User: The target is a GntR family transcriptional regulator from Streptosporangiaceae, possibly just one domain of it.
Target sequence: MIVTIDPSSFEPVYLQLARILRDAIEAGEFGPGEKLPSETRLCQQYELGRDAVRDALQVLRSEGAIVTVKGAGSFVRGQSAPEVVRLPENARVTSRMPTADERRSLGVGEGVPVFVVTVGETARVYPADRTVLETSGG
Starting minibinder sequence: QSHRLSIEIEGSPEEAAAIARAINRNINARLGANGSAGLREAARRASRRFYEAWRAFRRAKTSEERRRAVEEMKKYLQILLDLLRRQ

Predicted starting complex, target first:
């Protein structure tokens, strides 16, 4: 398995780094509450500029995977496993930004959208950063 | 068609672009781990087109240019969703 940045890829390097770190978190190399390497360490390890590393960390923050504490670093968020929502064949999915009430009740961070899953006349709202939509039988 | 995952994105062009990026990140987190070589290559091509559309959105100077870029982003998101289902 390759865990290095490919500068010749059309995927921007900051998204490649975000994916590498996300995969490491999912694999348990960094558990809930654990500290990620510093920005300086990541720049050195992946041979990336600070802006690319900061952008990668921002992606992980916007996904709800990490939290950053000023002066202390970035830490894996101690959230439960993502909720898997199995979609029936007739489900319709839209995505939008949450209302203020939804943001509060769902605990959704700034800039995080919701999925609205509608089956018949029933609609349910899920936070996109911690919901996995599944269409096949598992 | 009824088994295809399609996500309709709502909001202003600015909101739609932000939503598309969030969904794209979610999809990309899932695609690279399990795909065959052919599936991975198709995903890389679609991702490249998505990022080109995102850059066009950022550089757009008119509302029409922004809307057009968002529609391109949505197009490639749907391709990525289709690839994810085949994984």
């Amino acid at each position: 398995m390759i865990v290095t940045i490919d500068p010749s890829s059309f995927e921007p390097v900051y998204l490649q780094l975000a994916r590498i770190l996300r995969d490491a978190i999912e694999a348990g190399e960094f558990g809930p509450g654990e500290k990620l390497p510093s920005e300086t360490r990541l720049c050195q390890q992946y041979e990336l500029g600070r802006d690319a590393v900061r952008d990668a960390l921002q992606v992980l923050r916007s996904e709800g995977a990490i939290v950053t504490v000023k002066g202390a670093g970035s830490f894996v968020r101690g959230q439960s496993a993502p909720e898997v929502v199995r979609l029936p064949e007739n489900a319709r999915v839209t995505s939008r930004m949450p209302t203020a009430d939804e943001r509060r009740s769902l605990g959704v961070g700034e800039g995080v959208p919701v999925f609205v899953v509608t089956v018949g006349e029933t609609a349910r709202v899920y936070p996109a950063d911690r919901t996995v939509l599944e269409t096949s039988g598992g | 068609q009824s088994h295809r995952l399609s996500i309709e994105i709502e909001g202003s062009p600015e909101e739609a672009a932000a939503i598309a990026r969030a969904i794209n990140r979610n999809i990309n987190a899932r695609l690279g781990a399990n795909g065959s070589a052919g599936l991975r290559e198709a995903a890389r091509r679609a991702s490249r087109r998505f990022y080109e559309a995102w850059r066009a959105f950022r550089r757009a100077k008119t509302s029409e240019e922004r809307r057009r870029a968002v529609e391109e982003m949505k197009k490639y998101l749907q391709i990525l969703l289709d690839l994810l289902r085949r994984q």
The structures and effects discussed here all come from computer prediction, not measurement, and real binding may differ. Take R30->N in the binder's first helix. What does R30 do, and what happens when it changes?

Advisor: In the starting design, binder R30 lies against target V132, a strand residue. The mutation is predicted to be deleterious, so the starting design remains the current lead. N30 only grazes V132, and the binder settles into a shifted pose. A likely reason is reach: asparagine is much shorter than arginine and also lacks its positive charge.

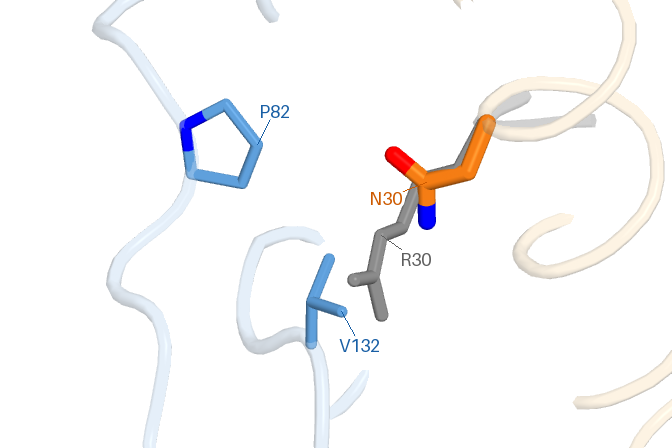
R30->N in close-up, with the old side chain in gray, the new one in orange and target residues P82 and V132 in blue. Only one of the repeated predictions is pictured each time, with dashes for its possible hydrogen bonds; the text counts only contacts that most of the models share.

User: What about S2->N, near the start of the binder's N-terminal loop?

Advisor: S2 has no steady contact with the target. Even so, the candidate with N2 is predicted to bind more tightly and becomes the current lead. N2 has no steady target contact either, so the interface doesn't explain the gain.

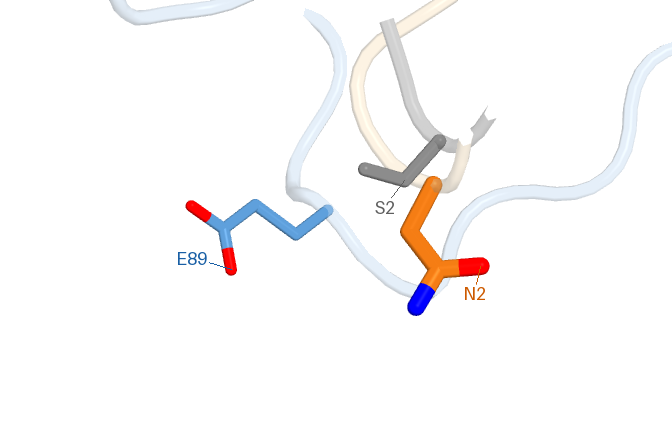
S2->N in close-up, with target residue E89 drawn.

User: Now a double mutation, I9->Y/Y51->H. One residue is in the N-terminal loop and the other in the second helix.

Advisor: Binder I9 lightly touches target S95, and Y51 lightly touches target L15. With both replaced, the candidate scores far below the current lead, which stays in place. Neither new side chain is placed with any confidence, so there are no new contacts to interpret. Both mutations swap side chains of quite different size and polarity, and this candidate can't say which does the damage.

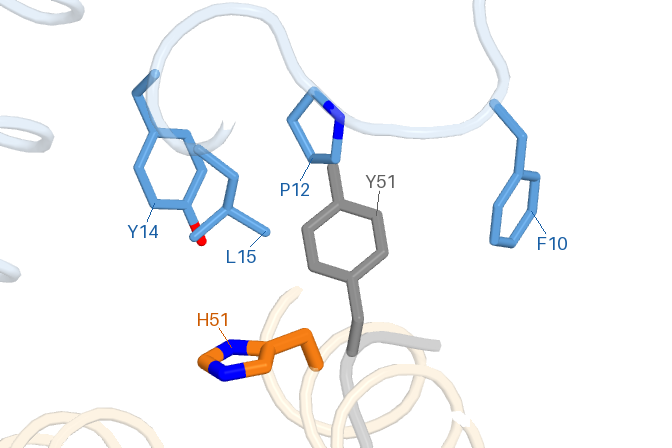
Y51->H in close-up, with target residues F10, P12, Y14 and L15 drawn.

User: And E10->N, in the same N-terminal loop?

Advisor: E10 pairs backbone to backbone with target S95. The mutation underperforms in silico, and the current lead is kept. The backbone pairing survives in N10, and binder L5 even gains a contact with target L133, though the pose shifts. Since the pairing is intact, the loss may come from the side chain: asparagine is shorter than glutamate and carries no negative charge.

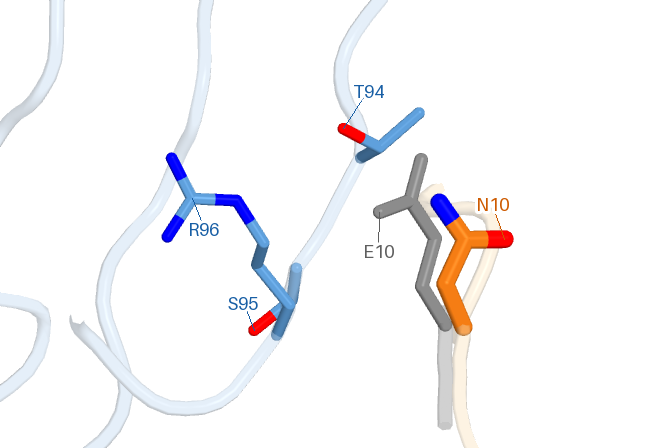
E10->N in close-up, with target residues T94, S95 and R96 drawn.

User: Next is N26->I/L84->Q, in the first and third helices.

Advisor: The side chain of N26 hydrogen-bonds to the backbone of target A128, while L84 has no steady contact. This pair is predicted to be beneficial, and both mutations are carried into the new current lead. I26 now rests against target A128 and D129, and Q84 lightly touches V132. Elsewhere, binder L5 meets L133, and E10 gains a hydrogen bond to T94 and a contact with R96, while H3 leaves E89. Greasy contact at position 26 may repay the lost hydrogen bond, but the two mutations aren't separated.

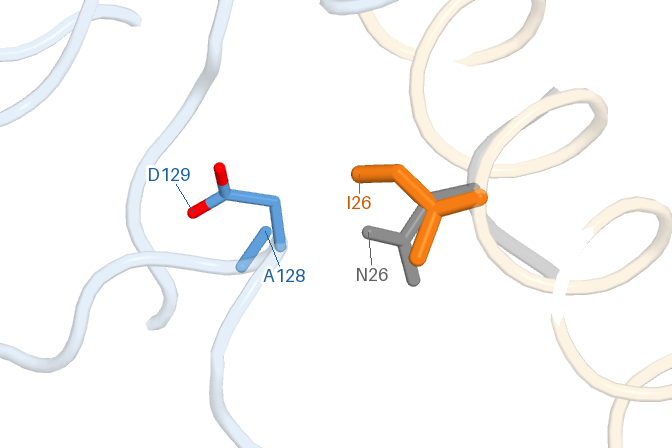
N26->I in close-up, with target residues A128 and D129 drawn.

User: What if E8 becomes isoleucine, E8->I?

Advisor: E8, in the N-terminal loop, does several jobs. It forms a salt bridge with target R92, lies against T94, and pairs through its backbone with V93 and S95. The mutation is predicted to be neutral, so the current lead doesn't change. I8 gives up the salt bridge but keeps the backbone pairing and the contact with T94. That suggests the charge pair with R92 adds little here that isoleucine can't replace.

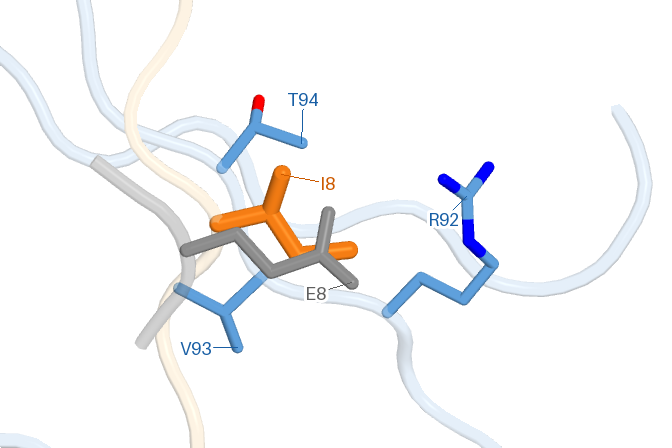
E8->I in close-up, with target residues R92, V93 and T94 drawn.

User: How about a shorter acid there, together with a charge reversal nearby: R4->E/E8->D?

Advisor: R4 lightly touches target T135, and E8 has the contacts just described. This candidate is predicted to bind more weakly than the current lead, which stands. E4 touches T135 as lightly as R4 did. D8 keeps its backbone pairing with V93 and S95 but loses both the salt bridge and the contact with T94, and the pose shifts. Aspartate's shorter side chain may not reach as far, though the reversed charge at position 4 could equally be to blame.

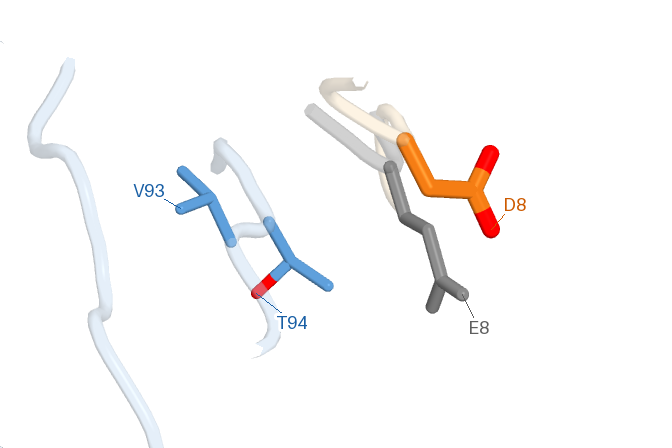
E8->D in close-up, with target residues V93 and T94 drawn.

User: Then S6->T/I23->L, one in the loop and one in the first helix?

Advisor: S6 lightly touches target V93, and I23 lightly touches S95, P113 and F115. Together the mutations outperform the current lead in silico and replace it. T6 touches V93 much as S6 did, whereas L23 sits more firmly against P113 and F115. The pose shifts, and binder I7 gains a contact with S95. Leucine is as greasy as isoleucine but shaped differently, which may suit this hydrophobic patch better. S6->T could also contribute.

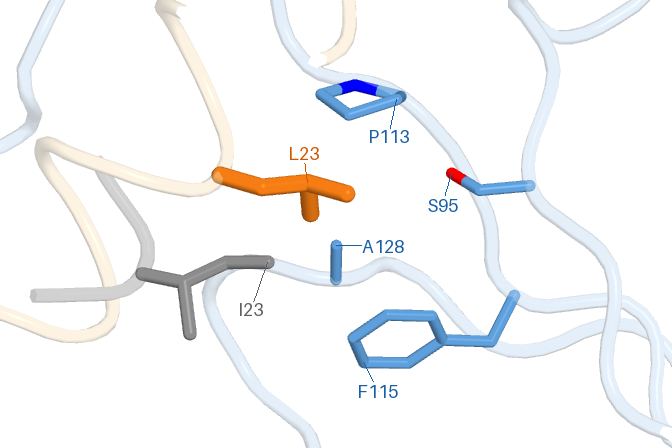
I23->L in close-up, with target residues S95, P113, F115 and A128 drawn.

User: Now E8->Y/R25->V, which puts an aromatic ring in the loop and removes a charge from the first helix.

Advisor: E8 still has its salt bridge with R92, its contact with T94 and its backbone pairing. R25 lightly touches target V59, S62 and E63. The candidate scores below the current lead, which is retained. Y8 lies against R92 and T94 with the backbone pairing intact, but V25 has no steady contact. H3 gains E89, while E10 loses its hydrogen bond to T94. That lost polar contact may be part of the cost, though the two mutations can't be told apart.

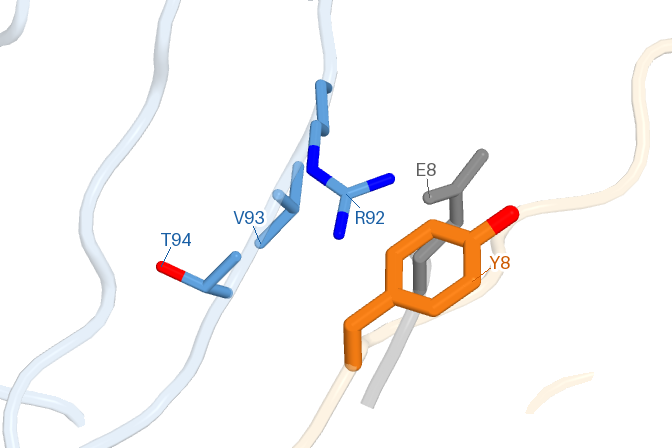
E8->Y in close-up, with target residues R92, V93 and T94 drawn.

User: What about I7->G/Y51->R?

Advisor: I7, in the N-terminal loop, lies against target V93, T94, S95 and F115, and Y51 in the second helix rests on L15. The pair is predicted to be strongly deleterious, and the current lead holds. Neither G7 nor R51 keeps a steady contact, and the pose shifts. The damage spreads: H3 loses its backbone hydrogen bond to T135 and its contact with G137, and L5 loses T135. Glycine has no side chain to fill the space isoleucine occupied, which may account for much of this, but Y51->R is a drastic change too.

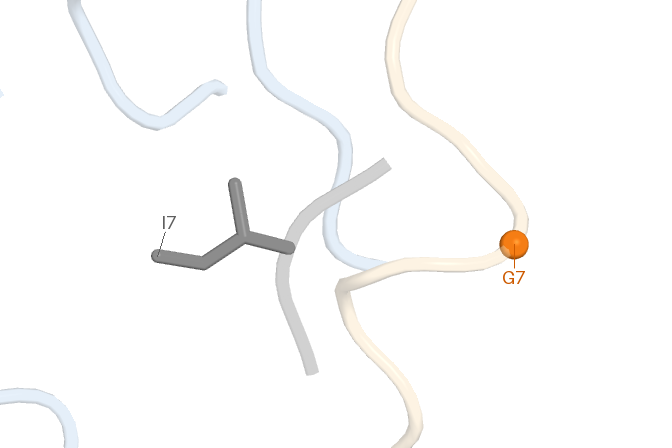
I7->G in close-up, with no target residue near enough to be drawn.

User: And A29->N/G32->L, both in the first helix?

Advisor: Neither A29 nor G32 has a steady contact with the target. The candidate is predicted to perform about the same as the current lead, which therefore stays. N29 and L32 make no steady contacts either, although the pose shifts. Positions that take little part in the interface may simply leave room for change.

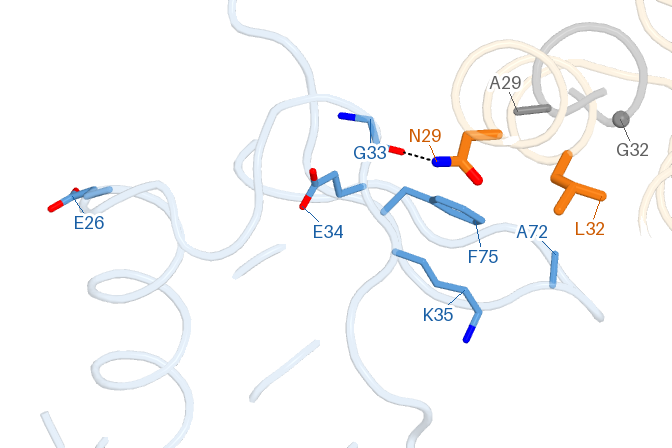
A29->N and G32->L in close-up, with target residues E26, G33, E34, K35, A72 and F75 drawn.

User: Try A29->N again, this time with Y51->H.

Advisor: A29 has no steady contact, and Y51 rests on target L15. The result is predicted to be neutral, and the current lead is unchanged. H51 loses L15, N29 gains nothing steady, and H3 drops G137. The contact between Y51 and L15 therefore looks dispensable, unless N29 is quietly compensating.

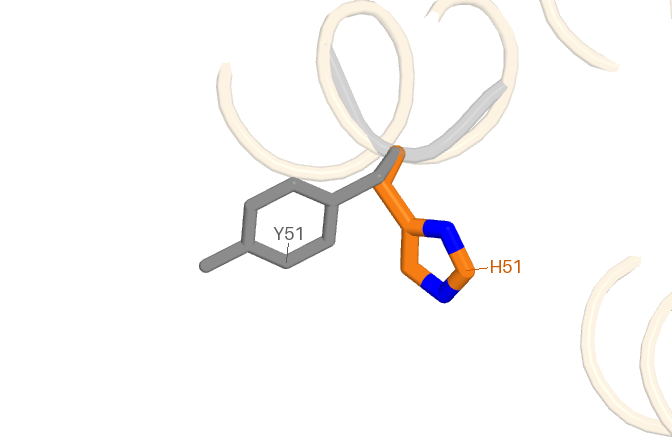
Y51->H in close-up, with no target residue near enough to be drawn.

User: Next, E8->A/R25->G, which cuts both side chains right back.

Advisor: E8 brings the salt bridge with R92, the contact with T94 and the backbone pairing, while R25 lightly touches V59, S62 and E63. In silico, this candidate is level with the current lead and doesn't displace it. A8 keeps only the backbone pairing with V93 and S95, G25 only a light touch on E63, and H3 picks up E89. As with E8->I, the backbone pairing may matter more than the side chain at position 8.

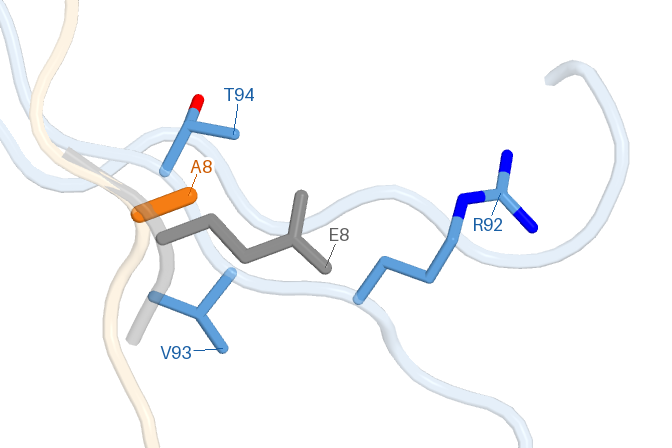
E8->A in close-up, with target residues R92, V93 and T94 drawn.

User: What does A29->N do on its own?

Advisor: A29 has no steady contact to lose. Alone, the mutation is predicted to make no real difference, and the current lead remains. N29 lightly touches target E63, while H3 loses G137. A light polar touch probably adds little. This also makes it more likely that Y51->H was harmless in its own right.

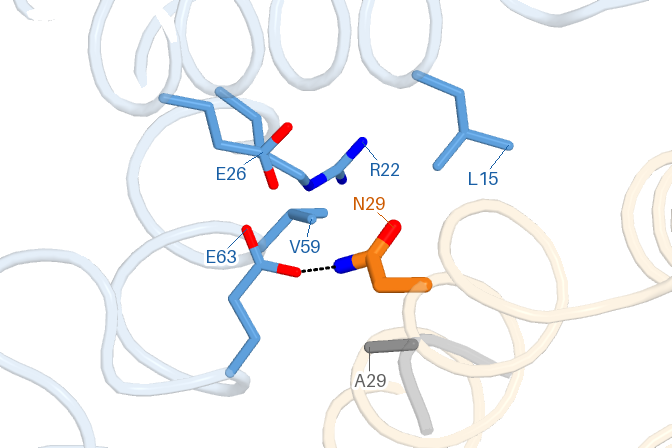
A29->N in close-up, with target residues L15, R22, E26, V59 and E63 drawn.

User: Then E8->L/L23->M?

Advisor: E8 has its usual salt bridge, T94 contact and backbone pairing, and L23 lies against target P113 and F115. The candidate is predicted to bind more weakly, so the current lead stays. L8 keeps the backbone pairing but loses R92 and T94. M23 still meets P113 and F115, and H3 loses G137. Other mutations at position 8 shed the same contacts without a penalty, so these losses don't explain the result.

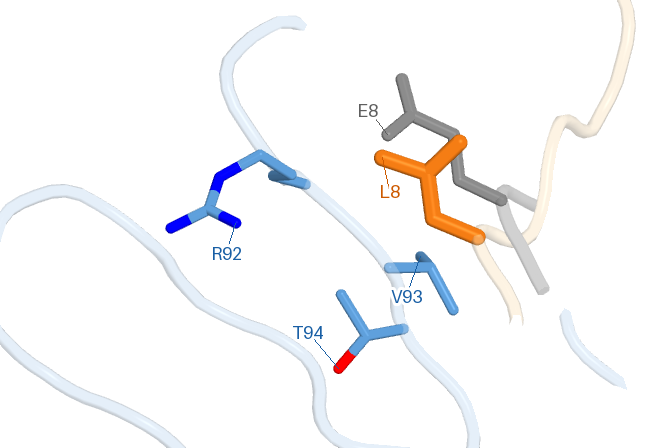
E8->L in close-up, with target residues R92, V93 and T94 drawn.

User: And E10->Y?

Advisor: In the current lead, E10 hydrogen-bonds to target T94, lies against T94 and R96, and pairs backbone to backbone with S95. The mutation underperforms in silico, leaving the current lead in place. Y10 keeps only its contact with T94. Tyrosine has no negative charge to set beside the positive R96, which may be why it does worse, as asparagine did.

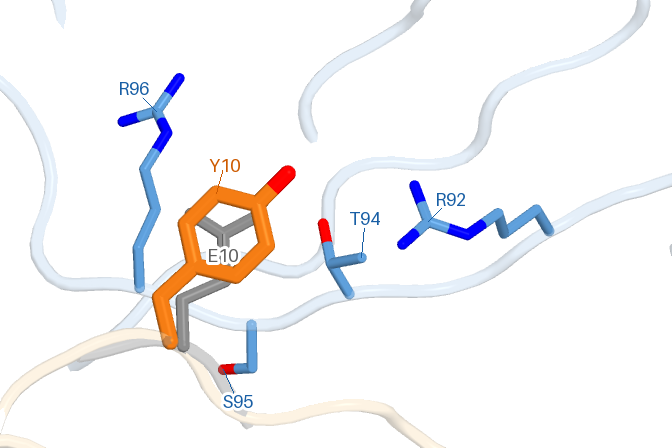
E10->Y in close-up, with target residues R92, T94, S95 and R96 drawn.

User: How about a gentler change at position 7, I7->V/Q84->N?

Advisor: I7 lies against V93, T94, S95 and F115, and Q84 in the third helix now has no steady contact. The pair scores below the current lead, which is kept. V7 still meets V93, T94 and F115 but loses S95. N84 makes no steady contact, L5 loses T135, and the pose shifts. Valine is slightly smaller than isoleucine, so it may fill this site less well.

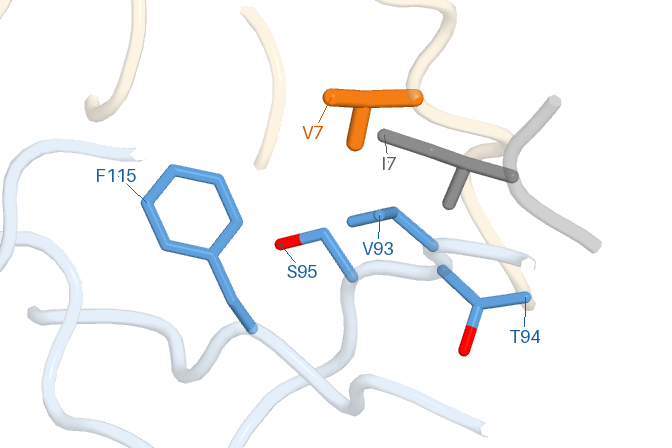
I7->V in close-up, with target residues V93, T94, S95 and F115 drawn.

User: And I9->T/R58->H?

Advisor: I9 lightly touches target S95, and R58 in the second helix has no steady contact. The candidate is predicted to bind far more weakly, and the current lead stands. T9 touches S95 just as lightly, and H58 contacts nothing steadily. H3 swaps G137 for E89, Q84 gains V132, I7 loses S95 and E8 loses T94. These changes look too small for so large a drop. Perhaps the greasy I9 matters more to the binder's own packing than to the target.

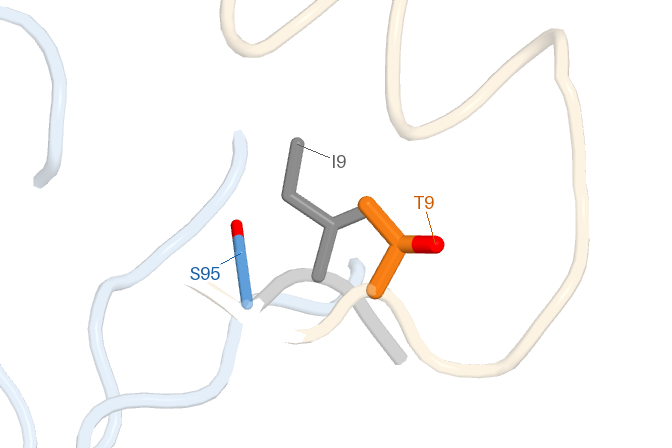
I9->T in close-up, with target residue S95 drawn.

User: So which design comes out on top, and what does this target want from a binder?

Advisor: The best is the lead carrying S2->N, S6->T, I23->L, N26->I and L84->Q, predicted to bind far more tightly than the starting design.
Final binder sequence: QNHRLTIEIEGSPEEAAAIARALNRIINARLGANGSAGLREAARRASRRFYEAWRAFRRAKTSEERRRAVEEMKKYLQILLDLQRRQ

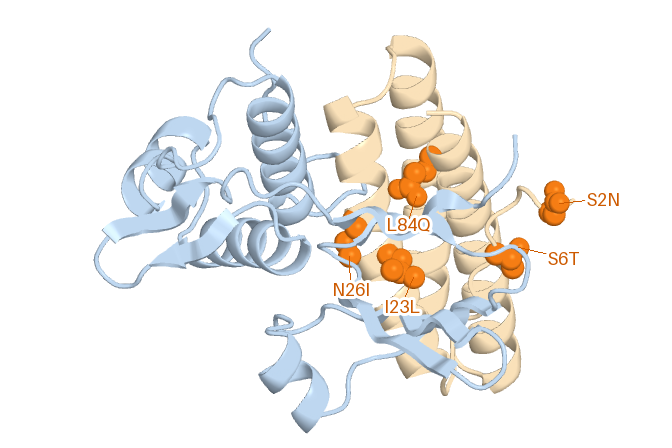
The whole final complex, with the target in pale blue, the binder in pale orange and the side chains that differ from the start as orange spheres.

The predictions favor a binder that holds the target in two places. The first is the N-terminal loop, which runs along target residues V93 to R96. Position 7 wants a full-sized greasy side chain: glycine and valine both score lower, though each was tested with a partner. Position 10 wants glutamate, since asparagine and tyrosine are each worse on their own. Position 8 needs its backbone pairing more than any particular side chain. Isoleucine is neutral alone and alanine is neutral alongside R25->G, but aspartate, tyrosine and leucine all came in weaker pairs. Position 9 is best left as isoleucine, because both candidates that changed it fell far behind, again with partners.

The second is the first helix. Leucine at 23 against P113 and F115, and isoleucine at 26 against A128 and D129, both arrived in improved pairs, so their separate shares are unknown. R30 should stay: in the final model its side chain hydrogen-bonds to the backbone of A128, D129 and T131, and asparagine there is predicted to be worse. L5, I19 and A22 also make greasy contacts, but none was tested.

Position 29 tolerates asparagine, and Y51 seems to tolerate histidine. The main things to avoid are shrinking I7, replacing E10 or shortening R30. The benefit of S2->N is a reminder that contacts alone don't explain every prediction.